Side-chain swaps in a minibinder against an AMMECR1 domain-containing protein

The target was an AMMECR1 domain-containing protein from Eubacteriales.

Target sequence: MSEEIAKKAIIETKAQVSDLDYGRYEPTALMRESSRLLFRIPVFLSHPSRLNSVQQMFVDAIILQIREALLFPRTLPISEQYPETPLTNIRRMILSSYGMVSLNLRQREVAFIQNNLNQPLTGTIWEGSPFAQIEPAMAYQYGLPLLLIRETGVEQNGIWSFGIGPFLILEWDSTAPDPINSFFAKNDWKSIFQNWTGQVRNGYYIQTEPPFQYSCSKDFD

Starting binder sequence: SKEKKQVEIIVNYLKSKGFITKKQADTLFEMYDEIMEFKKDAYKYFKKNPDISDEDKKLILKIVENIYMKLLAKLVYLYDEGEANQ

All structures and binding effects described here were predicted, and none was measured.

The Asp56→Glu/Lys70→Glu/Lys74→Tyr swaps compromised predicted affinity relative to the starting design. All lay in the binder's third helix. Glu56 kept the salt bridge to target Arg201 and added a hydrogen bond to Thr197. Tyr74 lay against target Glu26, Pro27 and Thr28, where lysine had only grazed Thr28, and Glu70 brushed target Met31. These added contacts did not explain the decline, and the starting design remained the running best.

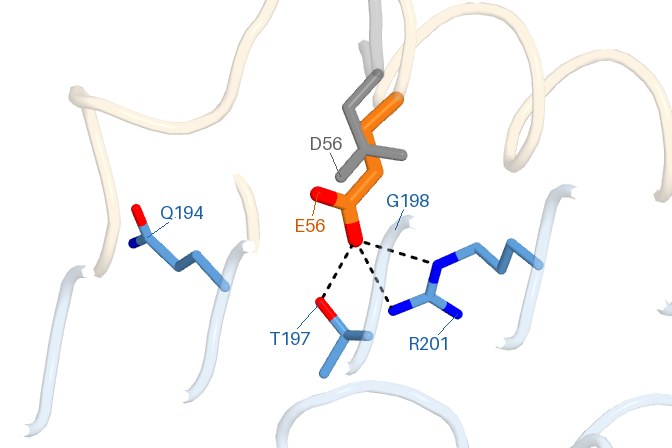
Binder Asp56→Glu is shown with the old side chain gray, the new one orange, and target Gln194, Thr197, Gly198 and Arg201 blue. These views use one predicted model apiece and draw its polar contacts as dashes; the text counts only contacts that most of the models share.

With Gln6→Arg/Lys74→Tyr, the binder was expected to bind about as tightly as before. In the first helix, Arg6 reproduced glutamine's hydrogen bonds to target Thr13 and Gln16. Tyr74 rested on target Pro27, but binder Ile10 lost its packing against target Thr13. Gain and loss may have cancelled, and neither swap was kept.

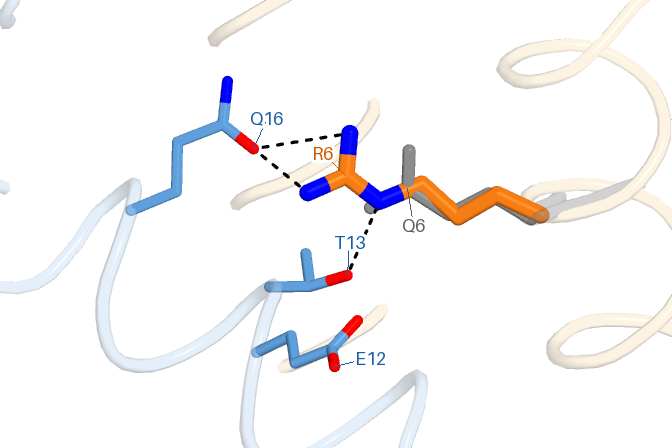
Binder Gln6→Arg is shown with target Glu12, Thr13 and Gln16.

Against the target, the Asn49→Ser/Asp51→Tyr/Leu59→Tyr/Lys62→Tyr form was predicted to perform far worse than the running best. The binder's loop residues 49 and 51 had only skimmed target Gln194. In the third helix, Leu59 had fitted against target Arg201, Asn202 and Tyr205, and Lys62 against Tyr205. Bulky rings may have crowded this patch, but the variant could not be placed reliably on the target, and it was dropped.

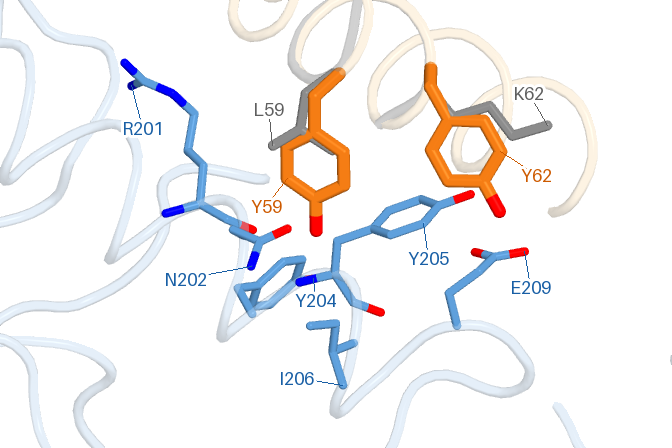
Binder Leu59→Tyr/Lys62→Tyr is laid onto the earlier pose beside target Arg201, Asn202, Tyr204, Tyr205 and Glu209.

The bottom line on Lys70→Glu/Val76→Ile was much poorer predicted binding. Glu70, replacing a lysine with no lasting partner, paired with target Arg24 and touched Tyr25. Ile76 extended valine's packing on target Thr13 and Lys14 to Ile10, Val17 and Tyr22. However, binder Met31 parted from target Met31, so the new contacts may have come at the expense of the fit elsewhere. The running best stood.

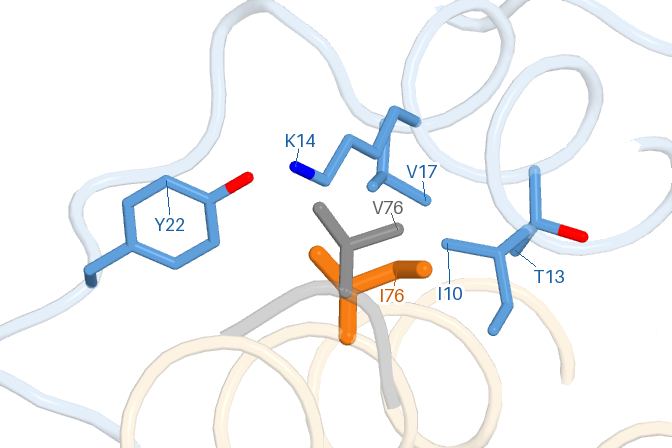
Binder Val76→Ile is shown with target Ile10, Thr13, Lys14, Val17 and Tyr22.

Between the running best and the Asp41→Asn/Lys70→Arg variant, the better predicted binder was by far the running best. In the second helix, neutral Asn41 gave up aspartate's salt bridge to target Arg40, while Arg70 formed one with target Glu209. The binder shifted, and its Met31, Ile35 and Asp56 lost hold of target Met31, Phe39 and Arg201, respectively. Either the removal of an anchor or the pull of a new one could have moved it.

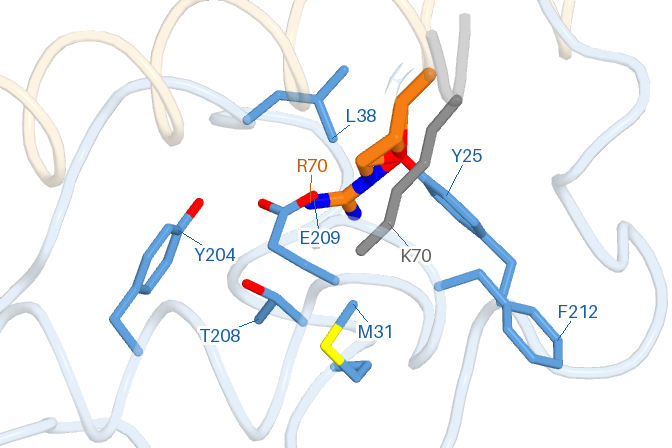
Binder Lys70→Arg is shown with target residues including Tyr204, Thr208, Glu209 and Phe212.

With Glu34→Asp/Ala73→Ser/Ala84→Glu, computed binding came out weaker than for the running best. Asp34, in the second helix, settled against target Phe39, which glutamate had only brushed, and binder position 84 had no steady contact in either form. Ala73 had nestled against target Val17 and Tyr22, whereas serine scarcely reached Val17. A hydroxyl probably suited that nonpolar patch poorly. The swaps were discarded.

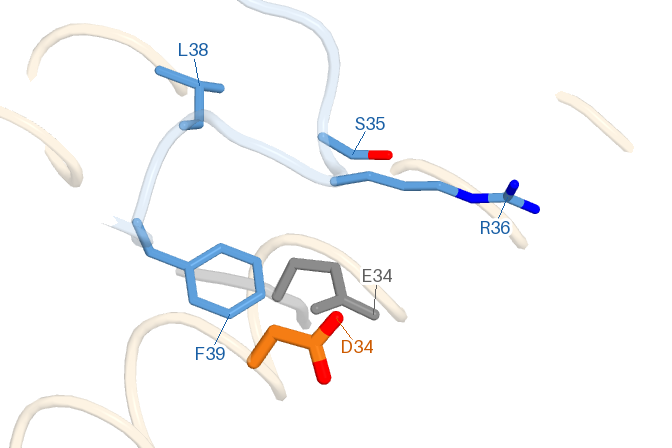
Binder Glu34→Asp is shown with target Ser35, Arg36, Leu38 and Phe39.

The Glu37→Lys/Lys74→Tyr/Val76→Ile swaps boosted predicted affinity, and this variant became the running best. Tyr74 covered target Pro27, Leu30 and Met31, and Ile76 added target Ile10 to valine's partners. Binder Met31 also gained target Leu30, Ser34 and Phe39. Broader nonpolar packing plausibly outweighed the placement of Lys37, at a previously unengaged position, near the like charge of target Arg40. Both Tyr74 and Ile76 had appeared earlier without a net gain, so the credit belonged to the combination.

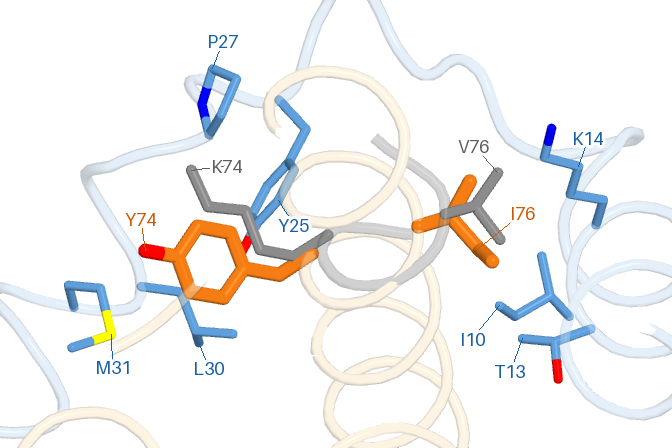
Binder Val76→Ile/Lys74→Tyr is shown with target Ile10, Thr13, Lys14, Pro27, Leu30 and Met31.

With Ile9→Lys/Lys17→Arg/Ala42→Val/Tyr77→Asp, the binder was expected to bind far less tightly, and the running best was unchanged. Binder Ile9 had lain against target Ile5 and Ala6, and binder Tyr77 against target Pro27, while the other two positions had made little or no contact. Putting charges against nonpolar surfaces was a likely cost, although no dependable model of the complex emerged to show it.

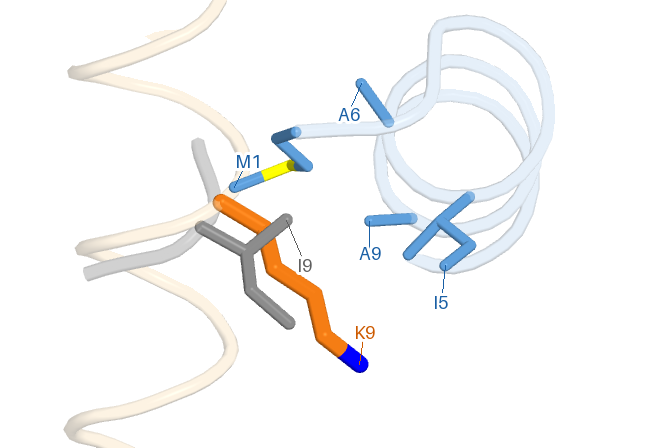
Binder Ile9→Lys is shown with target Met1, Ile5, Ala6 and Ala9.

The Val7→Ile/Ile67→Ser/Met69→Gln/Tyr74→Leu form performed worse than the running best in the predictions and was set aside. Binder position 7 stayed off the interface. Ser67 met target Leu38 in place of Phe39, Gln69 left target Gln16 and Val17 for Phe212 and Tyr214, and Leu74 kept target Pro27 and Met31 but not Leu30. Despite some gains elsewhere, binder Met31 lost target Leu30 and Phe39, and binder Ile63 lost target Tyr204. Thinner cover of these hydrophobic residues may have been responsible.

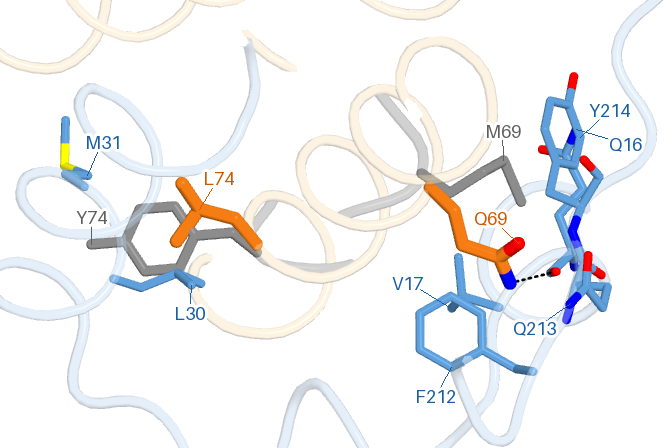
Binder Met69→Gln/Tyr74→Leu is shown with target Gln16, Val17, Leu30, Met31, Phe212 and Tyr214.

For Ile10→Met/Tyr13→Met/Ala42→Gly/Ala73→Lys, the verdict was much poorer predicted binding. In the binder's first helix, Met10 no longer reached target Thr13, and Met13 lost tyrosine's hydrogen bond and packing with target Glu3. Gly42 gave up a faint contact with target Leu70, Lys73 kept target Val17 but lost Tyr22, and the binder moved on the target. More flexible residues may have held the fit less well, though no single swap could be blamed. None was retained.

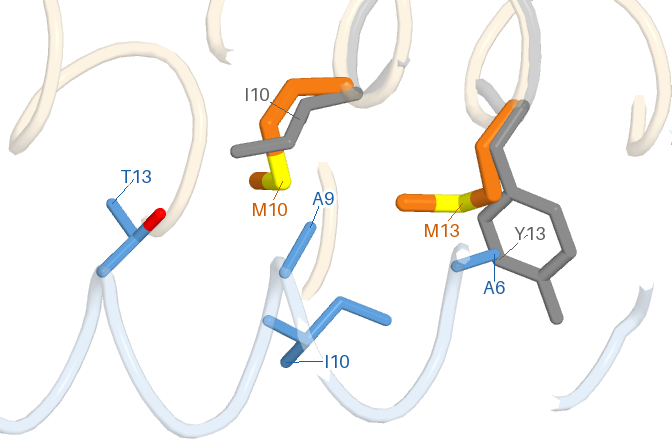
Binder Tyr13→Met/Ile10→Met is shown with target Ala6, Ala9, Ile10 and Thr13, the old binder laid onto the new pose.

Of the running best and the Ile67→Arg/Ala73→Leu/Tyr74→Leu variant, neither was clearly the better predicted binder. Arg67 stayed against target Phe39 and added a hydrogen bond to Tyr204. Leu73 kept alanine's partners and reached target Tyr25, suggesting room for a larger nonpolar group. In exchange, Leu74 lost target Pro27 and binder Met69 lost target Val17. The running best was retained.

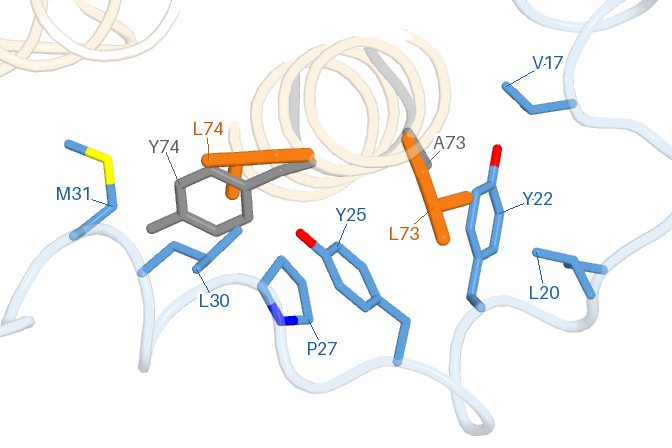
Binder Tyr74→Leu/Ala73→Leu is shown with target Val17, Tyr22, Tyr25, Pro27, Leu30 and Met31.

With Tyr13→Phe/Phe38→Asp/Leu59→Lys, modelled binding came out far weaker than for the running best. Phe13 lacked the hydroxyl that could bond to target Glu3. Asp38 replaced a second-helix ring seated among target Phe39, Arg40 and Leu70, and Lys59 put a positive charge where leucine had met target Arg201. Charging these packing positions seemed the likeliest cause, but no reliable bound arrangement was found. The variant was dropped.

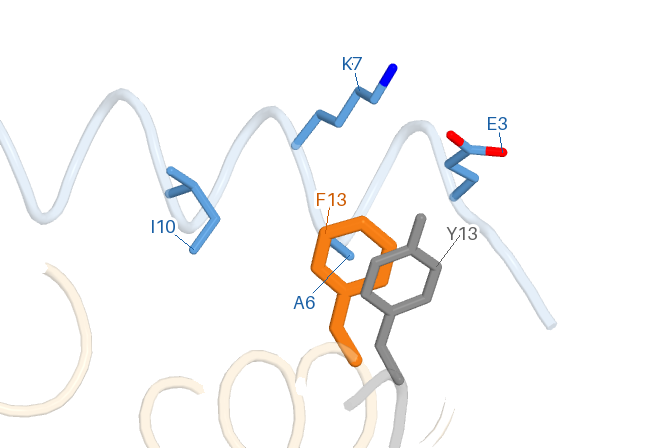
Binder Tyr13→Phe is shown with target Glu3, Ala6, Lys7 and Ile10.

The Gln6→Arg/Glu34→Asp/Asp56→Glu/Ile67→His swaps raised predicted affinity, and all were carried into the running best. Arg6 kept glutamine's hydrogen bonds and added a salt bridge to target Glu12. Asp34 held target Phe39 but not Leu37, and Glu56 preserved the bridge to target Arg201. His67 lay against target Phe39 as isoleucine had, and its polar ring also hydrogen-bonded to that residue's backbone. Elsewhere, binder Met31 traded target Leu30 and Ser34 for Ser35, Leu71 and Tyr74 gained target Met31 and Thr28, respectively, and Tyr13 lost its bond to target Glu3. Adding polar links while keeping target Phe39 covered may have helped, though no swap was tested alone.

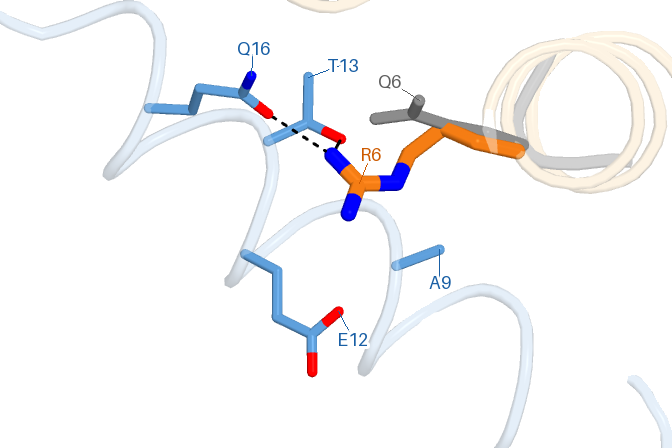
Binder Gln6→Arg is shown with target Ala9, Glu12, Thr13 and Gln16.

With Ile10→Gln/Asp34→Val/Ile60→Gln/His67→Trp, the binder was expected to bind much less tightly. Gln10 exchanged packing on target Thr13 for a hydrogen bond, Val34 stayed on target Phe39, and Gln60 kept target Arg201 but lost Leu70. Trp67 spread across target Phe39, Arg40, Ile41 and Tyr204, bonding to Tyr204 instead of the Phe39 backbone. Binder Arg6 lost its salt bridge, and binder Met31 left target Met31 and Ser35. The losses apparently outweighed the larger ring's reach and other gains, and the running best stood.

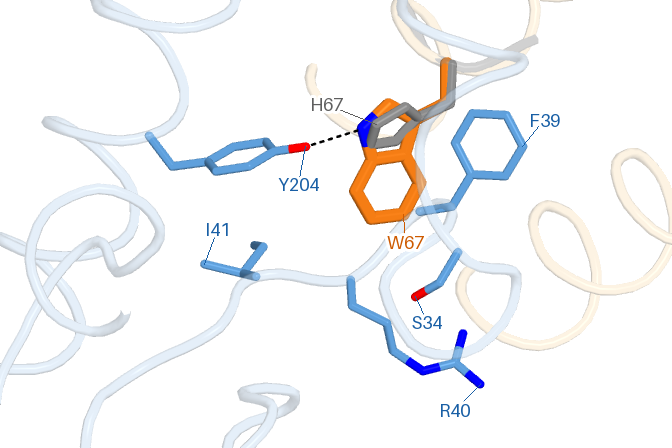
Binder His67→Trp is shown with target Ser34, Phe39, Arg40, Ile41 and Tyr204.

Against the target, the Phe38→Val/Ile60→Glu/Lys70→Arg form was computed to fare far worse than the running best. Binder Phe38 and Ile60 had both pressed on target Leu70, and neither replacement made a lasting contact. Arg70 engaged target Tyr204, Thr208 and Glu209, but the binder shifted, with its Gln24 and Thr27 now meeting target Leu70. Valine was probably too small, and glutamate too polar, to preserve the original seat. The variant was discarded.

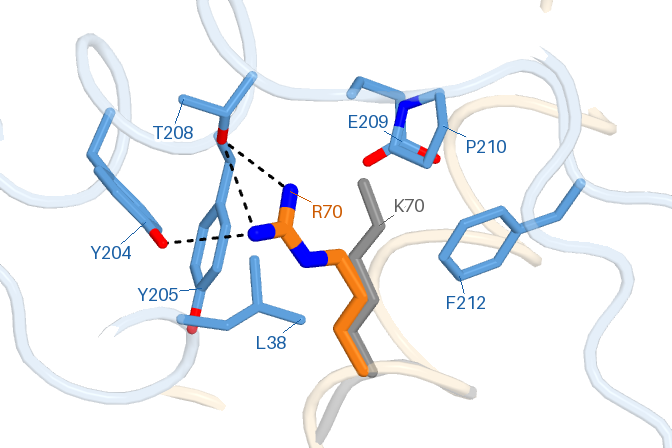
Binder Lys70→Arg is shown with target Tyr204, Thr208, Glu209 and Phe212, the old binder laid onto the new pose.

The bottom line on Ile52→Thr/Val64→Ile was improved predicted binding, and both swaps entered the running best. In a binder loop, Thr52 gave up isoleucine's slight touch on target Gln194, while third-helix position 64 had no steady target contact before or after. The contacts did not explain the gain. A more polar loop or fuller packing within the binder might have contributed.

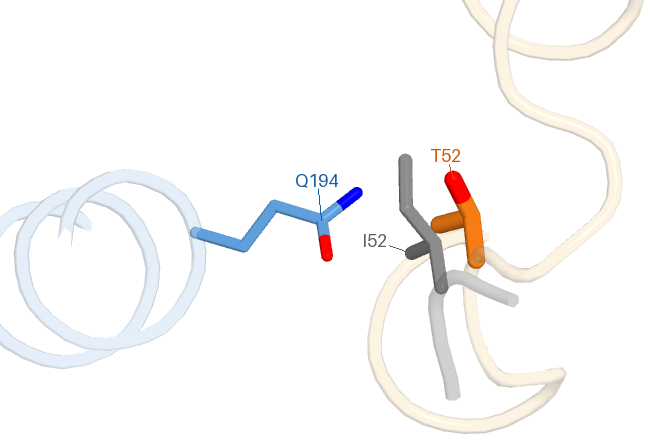
Binder Ile52→Thr is shown with target Gln194.

Between the running best and the Phe38→Ser/His67→Ser/Ala73→Ser variant, the predictions favored the running best by a wide margin. Ser38 only skimmed the target residues its ring had covered, Ser67 touched target Phe39 without the backbone hydrogen bond, and Ser73 kept target Val17 but lost Leu20 and Tyr22. Binder Met31 also came away from target Met31 and Phe39. Small polar side chains probably left these nonpolar surfaces poorly covered.

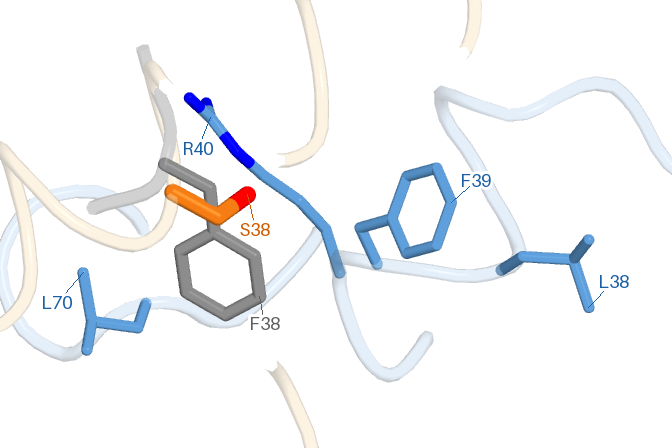
Binder Phe38→Ser is shown with target Leu38, Phe39, Arg40 and Leu70.

The overall best design carried Gln6→Arg/Glu34→Asp/Glu37→Lys/Ile52→Thr/Asp56→Glu/Val64→Ile/Ile67→His/Lys74→Tyr/Val76→Ile. It was predicted to bind far better than the starting design, and its interface was modelled with confidence.

Final binder sequence: SKEKKRVEIIVNYLKSKGFITKKQADTLFEMYDDIMKFKKDAYKYFKKNPDTSDEEKKLILKIIENHYMKLLAYLIYLYDEGEANQ

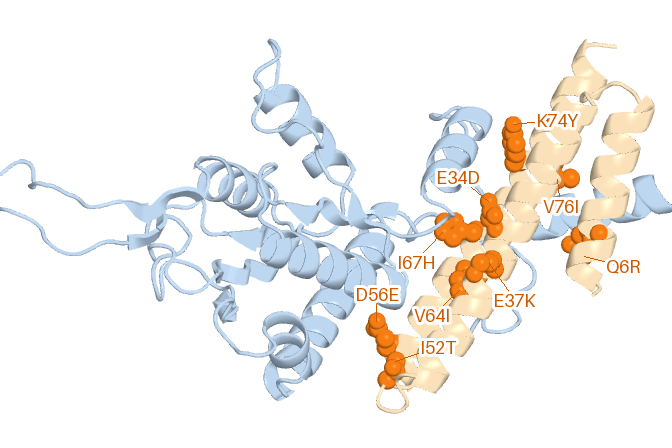
The whole final complex is shown with the target pale blue, the binder pale orange, and side chains that differ from the start as orange spheres.

The predictions favored a binder that covered several nonpolar patches at once. Binder Ile9, Ile10, Tyr13 and Ile76 lined the target's first helix, Ala73 fitted against target Val17 and Tyr22, and Tyr74 and Tyr77 covered the area around target Pro27. Binder Met31, Ile35, Phe38 and Ile60 supplied hydrophobic bulk around target Phe39 and Leu70, and Leu59 did so beside target Tyr205. At binder position 67, the favored design combined packing with a backbone hydrogen bond through histidine. Complementary charges completed the interface, with binder Asp41, Asp51, Glu56, Lys70 and Asp80 facing target Arg40, Lys190, Arg201, Glu209 and Lys14, respectively.

Because swaps always came in groups, the cautions were inferences. The predictions disfavored variants that shrank binder Phe38, put charged or polar residues at positions 9, 59, 60 or 77, placed serine at 67 or 73, or replaced Lys70 with glutamate or arginine. They also repeatedly disfavored new contacts that came with a shifted binder or with separation of binder Met31 from target Met31.